Nanobody design against a CENP-V/GFA domain-containing protein from leotiomyceta

Target sequence: MEGTCLCGAVTVTINDSELFSRPRGHLCHCLNCRKTASSAFGSNLAIESEKVTIKGAENMNVYADYDTTSGKCVRRHFCKTCGNPIQSIAEAYPGKTILKMGIFEKVMTPEWESFVKDRHPWISGLEGAVQFKAESGGEKV

Starting nanobody, numbered sequentially along the chain like the target: QVQLQESGGGLVQAGGSLRLSCAASGSPVSDYFMTWYRQAPGKQREWVATMLPLGGTNYASSVEGRFTLSRDNAKNTVYLQMNSLKPEDTAVYYCNLDRRRENYWGQGTQVTVSS

The two are predicted to dock like this:
Amino acid sequence: MEGTCLCGAVTVTINDSELFSRPRGHLCHCLNCRKTASSAFGSNLAIESEKVTIKGAENMNVYADYDTTSGKCVRRHFCKTCGNPIQSIAEAYPGKTILKMGIFEKVMTPEWESFVKDRHPWISGLEGAVQFKAESGGEKV
Amino acid sequence: QVQLQESGGGLVQAGGSLRLSCAASGSPVSDYFMTWYRQAPGKQREWVATMLPLGGTNYASSVEGRFTLSRDNAKNTVYLQMNSLKPEDTAVYYCNLDRRRENYWGQGTQVTVSS
Repeated sequence: MEGTCLCGAVTVTINDSELFSRPRGHLCHCLNCRKTASSAFGSNLAIESEKVTIKGAENMNVYADYDTTSGKCVRRHFCKTCGNPIQSIAEAYPGKTILKMGIFEKVMTPEWESFVKDRHPWISGLEGAVQFKAESGGEKV
Repeated sequence: QVQLQESGGGLVQAGGSLRLSCAASGSPVSDYFMTWYRQAPGKQREWVATMLPLGGTNYASSVEGRFTLSRDNAKNTVYLQMNSLKPEDTAVYYCNLDRRRENYWGQGTQVTVSS
């Protein structure tokens, strides 16, 4: 599966034959994910970094974000030309990347939601999805 | 369909260690959020630790630094290594597997920490 930034300078290819059967997709309602996505929530895919190929990676800038719940760094990658968010690499999640799914035409049904304590009250929880009060894999609501 | 069997509980002196196992059948354990909960008599069930499908881990503050999750995919088993045990760790420990529209529980294993 392939996605591109707005200007086409960065292309992301996901090399995973089990992409739609494995629990990878989630929504995040934290303020930093809302800012990153410029949206009411972030739409994310958590995946092993070795399954992701980035063409045009030299066209990305990185923002090292230390303003996180854990205090650990999240490196937020975006296209330096069009500003499109591409991925986040978190110290808390070694060997993995968090793809920003807005660059892909097809998005799987999210498996869980994180930071639901910050979800806007006019948004319903996705039915059947696992609901985490804050960080993914933390305490559930 | 998915069945869970906890094991490894027992009686241990304060400062000691135990390793709990949660063996799953019916589906790969790596397809689920795997959570340990514990419940002491007369208390509400408490979240202890969770392993994400991709292997990341999160711990309750009361156990962080003392407890460690690990997973053996070939045995379809998740482990909770409990070190530096305290009397307040005494509880029945429950294994839970969870993902979209699926939620499975084991029957629990007793951990007792004597002072």

None of these binders has been made or tested, and all structures and binding effects are predictions.

Variant 1. F33→H changes a CDR1 residue of the binder that rests against the target's W112, F132 and G137. The variant is built from the starting design and is predicted to be much the weaker binder. Histidine keeps the aromatic neighbors but loses G137. A smaller, more polar ring probably suits this hydrophobic patch less well, and F33 stays.

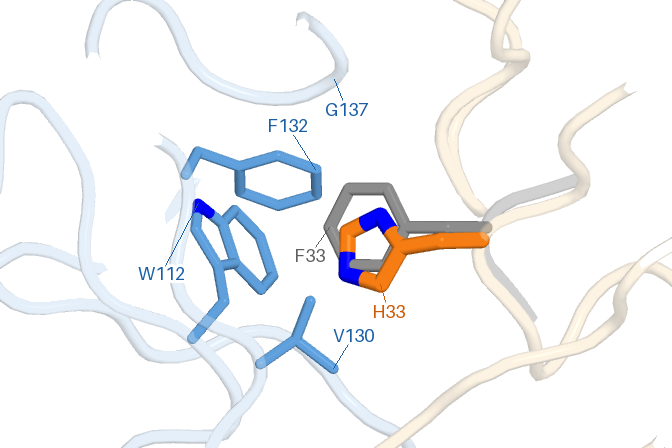
F33→H beside target W112, V130, F132 and G137, with the old side chain gray, the new one orange and the target's residues blue. Each close-up shows one of several predicted models, with close polar atoms joined by dashes; the text goes by what most predictions agree on, which may be fewer bonds.

Variant 2. D98→E lengthens an acidic CDR3 residue that touches the target's V130 and forms a salt bridge with its K140. Engagement with the target is predicted to intensify, and this becomes the working design. Glutamate has the same partners, so the contacts alone do not explain the gain. Its extra methylene may let the charges meet in a more relaxed geometry.

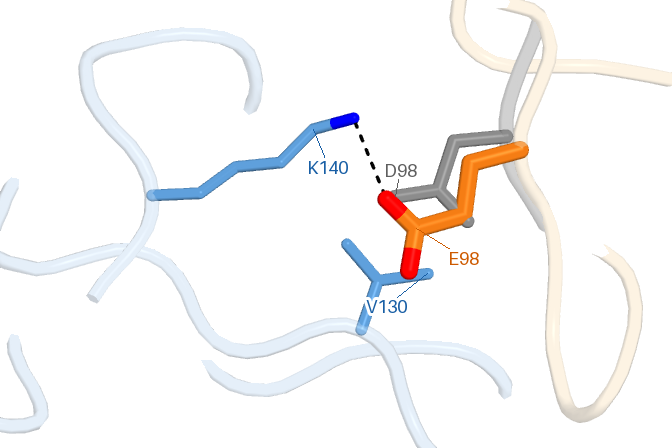
D98→E with target V130 and K140.

Variant 3. T50→G + L52→H + L54→Y alters CDR2, where T50 lies against the target's G137, L52 against S136 and G137, and L54 against A46 and K96. Together the swaps strengthen predicted binding, and all are carried forward.

G50 only grazes G137, while H52 reaches the target's Y93, W112 and S136. Y54 adds contact with R24 and Y93 and hydrogen-bonds to the backbone of A46. The binder's F33 picks up S136, although its P53, N58 and R99 each give up an interaction. The new rings plausibly cover more surface than the leucines did, but no single swap can be credited.

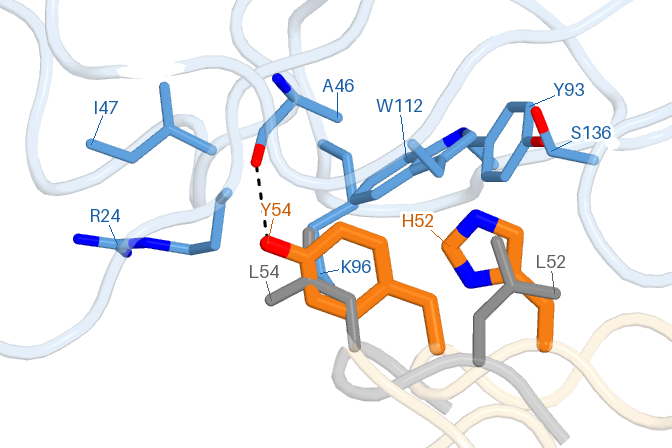
L54→Y and L52→H with target R24, A46, Y93, K96, W112 and S136.

Variant 4. T35→I + Y54→F + N58→A removes polar groups from CDR1 and CDR2. Their hydrogen bonds go to the target's K140, A46 backbone and G137 backbone, respectively. Compared with the working design, this is a far weaker binder in the prediction and is set aside.

I35 merely touches K140, F54 loses the A46 bond and Y93, and A58 contacts E135 in place of G137 and G138. A new bond from the binder's Y37 to K140 does not make up the difference. The lost hydrogen bonds are a likely cause, though their shares cannot be separated.

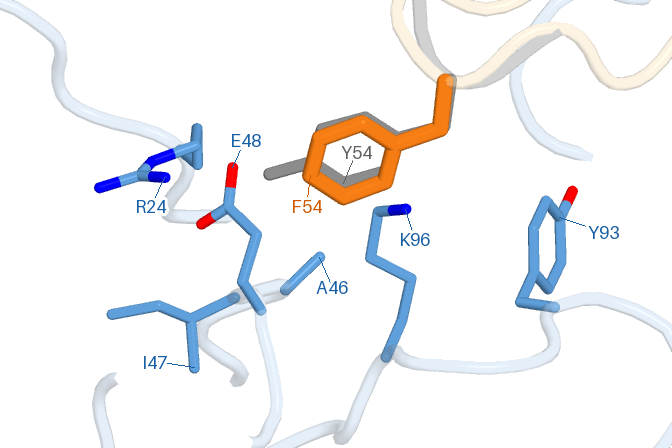
Y54→F among target R24, A46, Y93 and K96.

Variant 5. F33→V + Y54→L + R101→K touches every CDR. F33 meets the target's W112, F132, S136 and G137, Y54 meets R24, A46, Y93 and K96, and R101 lies against G128, bonded backbone to backbone. Modelled engagement fades sharply, so the working design stands.

V33 retains only F132. L54 touches A46 and bonds to K96 through its own backbone, while K101 preserves the backbone bond to G128. Trading aromatic rings for smaller aliphatic groups probably leaves too much of the surface uncovered.

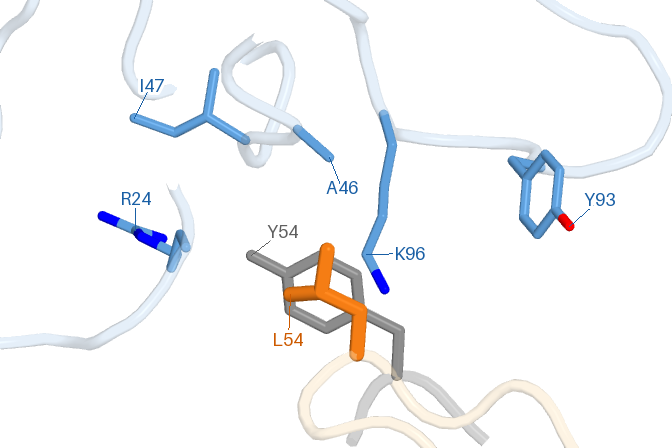
Y54→L near target R24, A46, Y93 and K96.

Variant 6. T35→E + M51→Q replaces the threonine that hydrogen-bonds to the target's K140 and a CDR2 methionine that only brushes G137. The pair greatly weakens predicted binding and is dropped.

E35 touches K140 but forms neither a salt bridge nor a hydrogen bond, and Q51 stays marginal. The binder's Y54 also loses its bond to the target's A46. An acid near a lysine need not pair with it, and an unpaired charge may be costly here. Changing the methionine could also disturb CDR2.

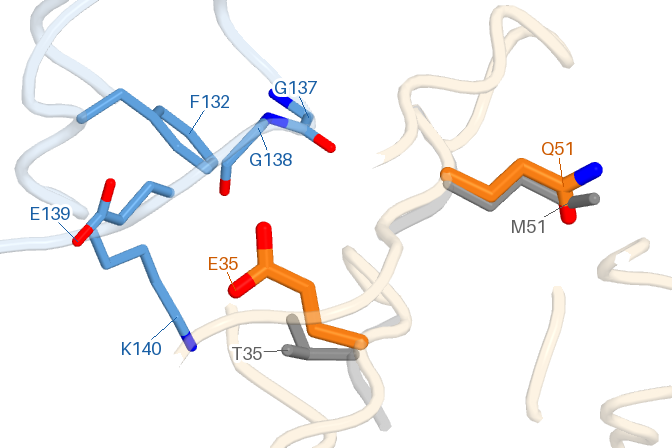
T35→E and M51→Q near target G137, G138, E139 and K140.

Variant 7. F33→W enlarges the ring that sits against the target's W112, F132, S136 and G137. This variant is predicted to bind far more weakly than the working design, which keeps its phenylalanine.

Tryptophan reaches the same residues, but the binder's H52 loses S136, and its N58 moves a hydrogen bond from the backbone of G137 to that of S136. These modest changes do not fully explain the drop. With histidine also disfavored, the site appears selective for both ring size and polarity.

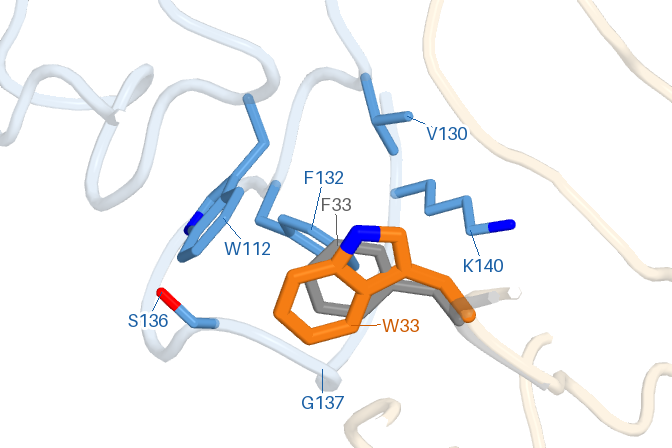
F33→W with target W112, F132, S136 and G137.

Variant 8. Y54→N + N58→D + R101→F changes residues that hydrogen-bond to the target's backbone at A46, G137 and G128, respectively, and also lie against the surface there. Predicted engagement falls away steeply, and the swaps are not kept.

No reliable binding arrangement emerges, so new contacts cannot be read. Losing the tyrosine ring and placing an acid near the target's E135 and E139 are both possible causes.

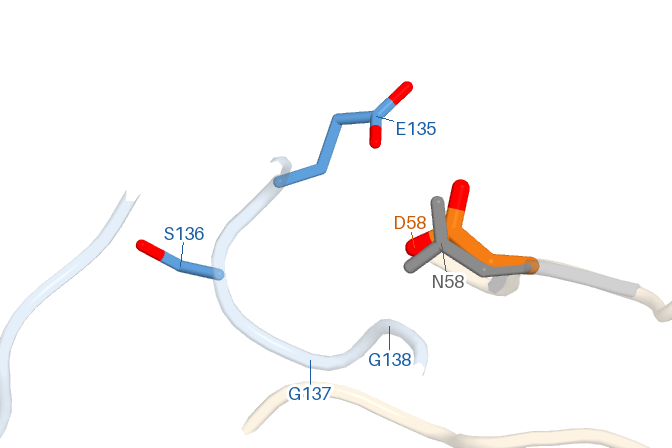
N58→D, laid onto the earlier design's pose, with target E135, S136, G137 and G138.

Variant 9. G56→M + R100→Y changes a CDR2 glycine with no lasting target contact and a CDR3 arginine that touches the target's T109, E111 and G128 and bonds to the backbone of E127. The combination strengthens computed binding and becomes the working design.

M56 reaches the target's Y93. Y100 gives up the E127 bond but keeps the other neighbors and adds P23 and A129, while the binder's F33 loses S136. Both new side chains add nonpolar contact, which probably outweighs the losses, though either could supply most of the gain.

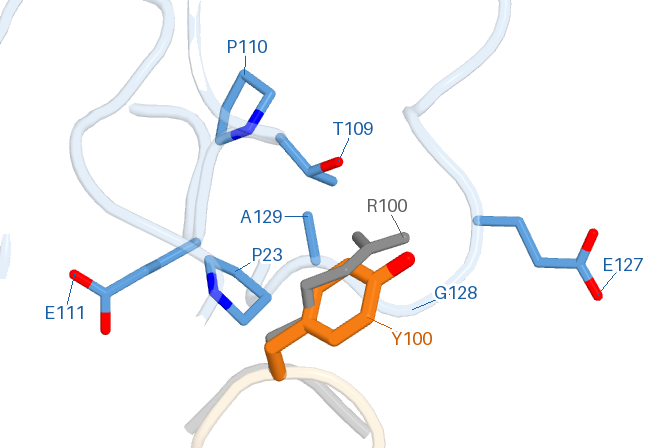
R100→Y with target P23, T109, E111, E127, G128 and A129.

Variant 10. G50→P + E98→D + Y100→K replaces the glycine beside the target's G137, the acid paired with K140, and the ring spanning P23, T109, E111, G128 and A129. Against the working design, it is much the weaker binder by prediction and is discarded.

The variant has no dependable placement on the target. Aspartate at 98 was compatible with the starting complex, so suspicion falls more on the rigid proline and the missing ring, without singling out either.

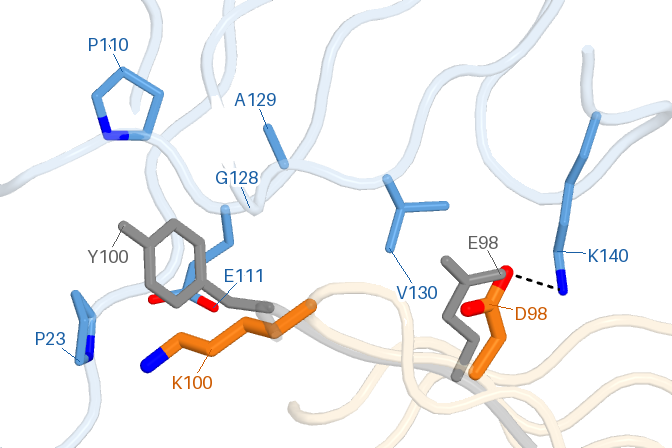
Y100→K and E98→D with target P23, E111, G128, A129, V130 and K140.

Variant 11. R99→K + Y100→F + R101→Y alters a stretch of CDR3. R99 only skims the target's G128 and V130, Y100 covers the patch from P23 to A129 described above, and R101 holds G128 by its backbone. Engagement is expected to fade, and the working design is unchanged.

K99 remains peripheral, and Y101 keeps the backbone bond while adding E127. F100 loses P23, and the binder's H52 loses W112. The tyrosine hydroxyl may help position 100 reach P23, but the accompanying swaps leave this uncertain.

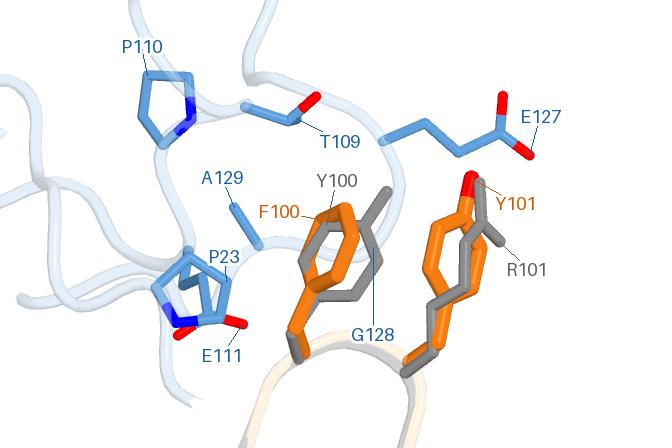
Y100→F and R101→Y with target P23, T109, E111, E127, G128 and A129.

Variant 12. Y54→N + Y100→D exchanges the tyrosines for small polar residues. Y54 lies on the target's A46, Y93 and K96, and Y100 on P23, T109, E111, G128 and A129. The swaps severely weaken predicted binding and are rejected.

The modelled complex is too uncertain to assign contacts. Both broad ring surfaces are gone, and D100 could also be repelled by the target's E111 and E127.

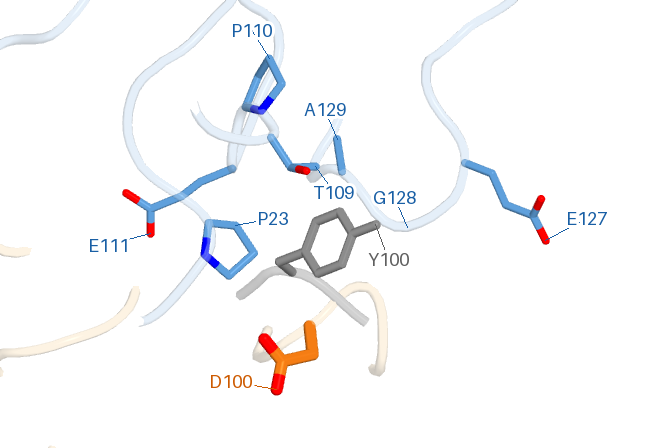
Y100→D, laid onto the earlier design's pose, with target P23, T109, E111, E127, G128 and A129.

Variant 13. H52→A + Y54→D + Y100→T replaces the histidine against the target's W112 and S136, along with the tyrosines against the A46 and E111 patches. The result is predicted to be a far weaker binder than the working design and is not adopted.

A52 hardly reaches G137. D54 forms a salt bridge with K96, and T100 hydrogen-bonds to the backbone of E111. These isolated polar links seem a poor substitute for the surface the rings covered.

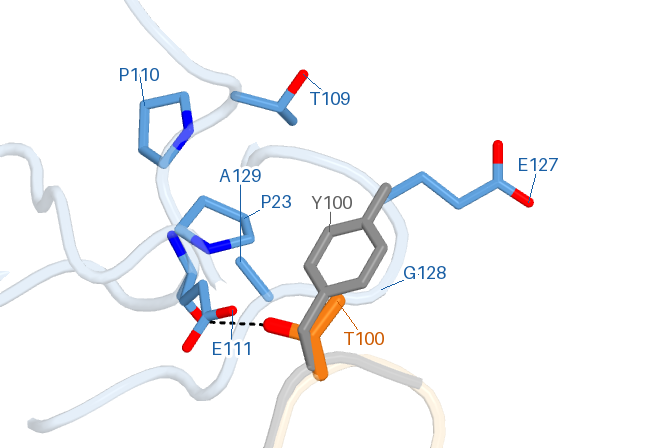
Y100→T with target P23, T109, E111, G128 and A129.

Variant 14. G50→M + H52→S shifts bulk within CDR2, from the histidine touching the target's W112 and S136 to the glycine that just grazes G137. Computed engagement drops sharply, so G50 and H52 remain.

M50 now presses against G137, but S52 has no stable partner. The binder's Y54 gains W112, while its N58 loses G138. Methionine may crowd the target's loop, serine may leave a gap, or both.

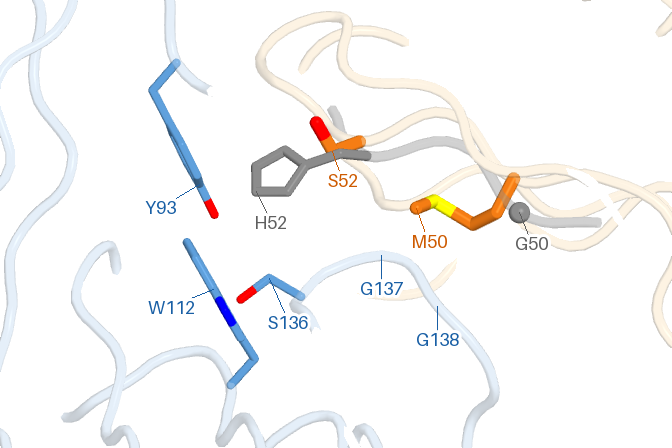
H52→S and G50→M with target Y93, W112, S136, G137 and G138.

Variant 15. T35→P changes only the CDR1 threonine that hydrogen-bonds to the target's K140. The swap weakens predicted binding and is left out.

Proline scarcely touches K140. Elsewhere the binder's Y37 bonds to K140, D31 pairs with R22, and N58 meets G137, without offsetting the loss. The threonine hydroxyl probably matters, since the isoleucine and glutamate variants also lost this bond, though proline may additionally strain the backbone.

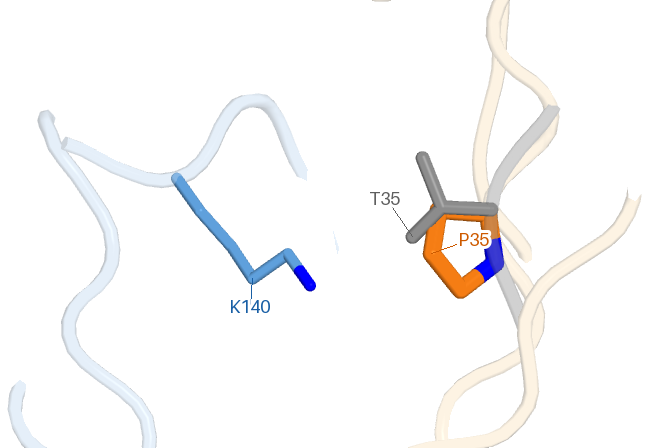
T35→P beside target K140.

Variant 16. G50→S + N58→G + Y100→K changes the residues next to the target's G137 and G138, plus the ring on P23, T109, E111, G128 and A129. Relative to the working design, it is modelled as much the weaker binder and is not kept.

The nanobody settles in a shifted position. S50 bonds to the backbone of G137 and G138, and G58 to that of G137. K100 touches E111 without a salt bridge and makes a backbone bond to G128, while R101 loses its own. The binder's N96 also releases K140, and F33 trades G137 for V130. The new bonds apparently cannot repay the lost ring and the displaced contacts.

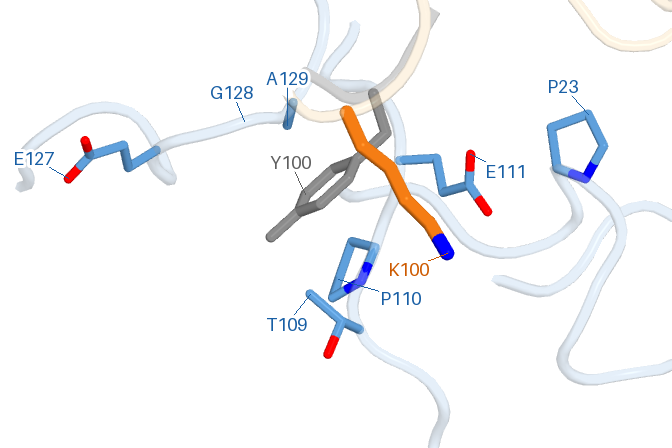
Y100→K with target P23, T109, E111, G128 and A129.

The best design overall is variant 9, which carries T50→G + L52→H + L54→Y + G56→M + D98→E + R100→Y. It is predicted to bind far better than the starting nanobody, with a confidently modelled interface.

Final sequence: QVQLQESGGGLVQAGGSLRLSCAASGSPVSDYFMTWYRQAPGKQREWVAGMHPYGMTNYASSVEGRFTLSRDNAKNTVYLQMNSLKPEDTAVYYCNLERYRENYWGQGTQVTVSS

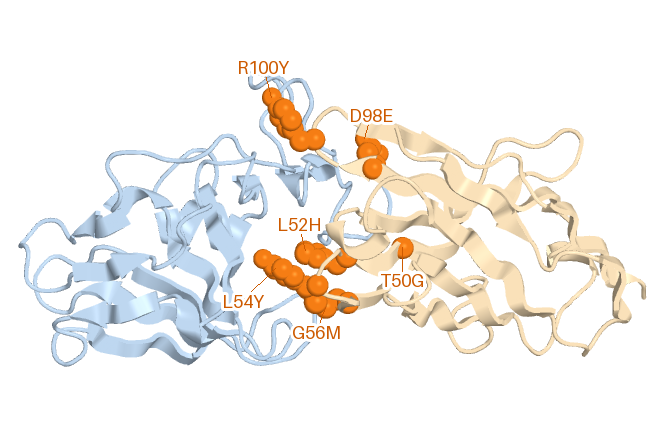
The whole final complex, with the target pale blue, the binder pale orange and the side chains that differ from the start as orange spheres.

The predictions favor broad ring contacts supported by well-placed polar groups. Binder position 33 prefers phenylalanine against the target's W112, F132 and G137. The favored set also has histidine at 52 against W112 and S136, tyrosine at 54 on A46, Y93 and K96, methionine at 56 on Y93, and tyrosine at 100 across P23, T109, E111, G128 and A129. Support for these last choices comes from combined swaps.

The target's K140 is best served by glutamate at binder position 98, with hydrogen bonds from T35 and N96. Along the target's G137 to E139 stretch, the favored arrangement leaves room with glycine at 50 and keeps N58 and framework W47 in contact. The binder's R101 holds G128 through its backbone.

The predictions argue against changing the ring at 33, shrinking the rings at 52, 54 and 100, removing the hydroxyl at 35, or filling position 50. A new salt bridge or hydrogen bond does not rescue any variant that gives up those rings.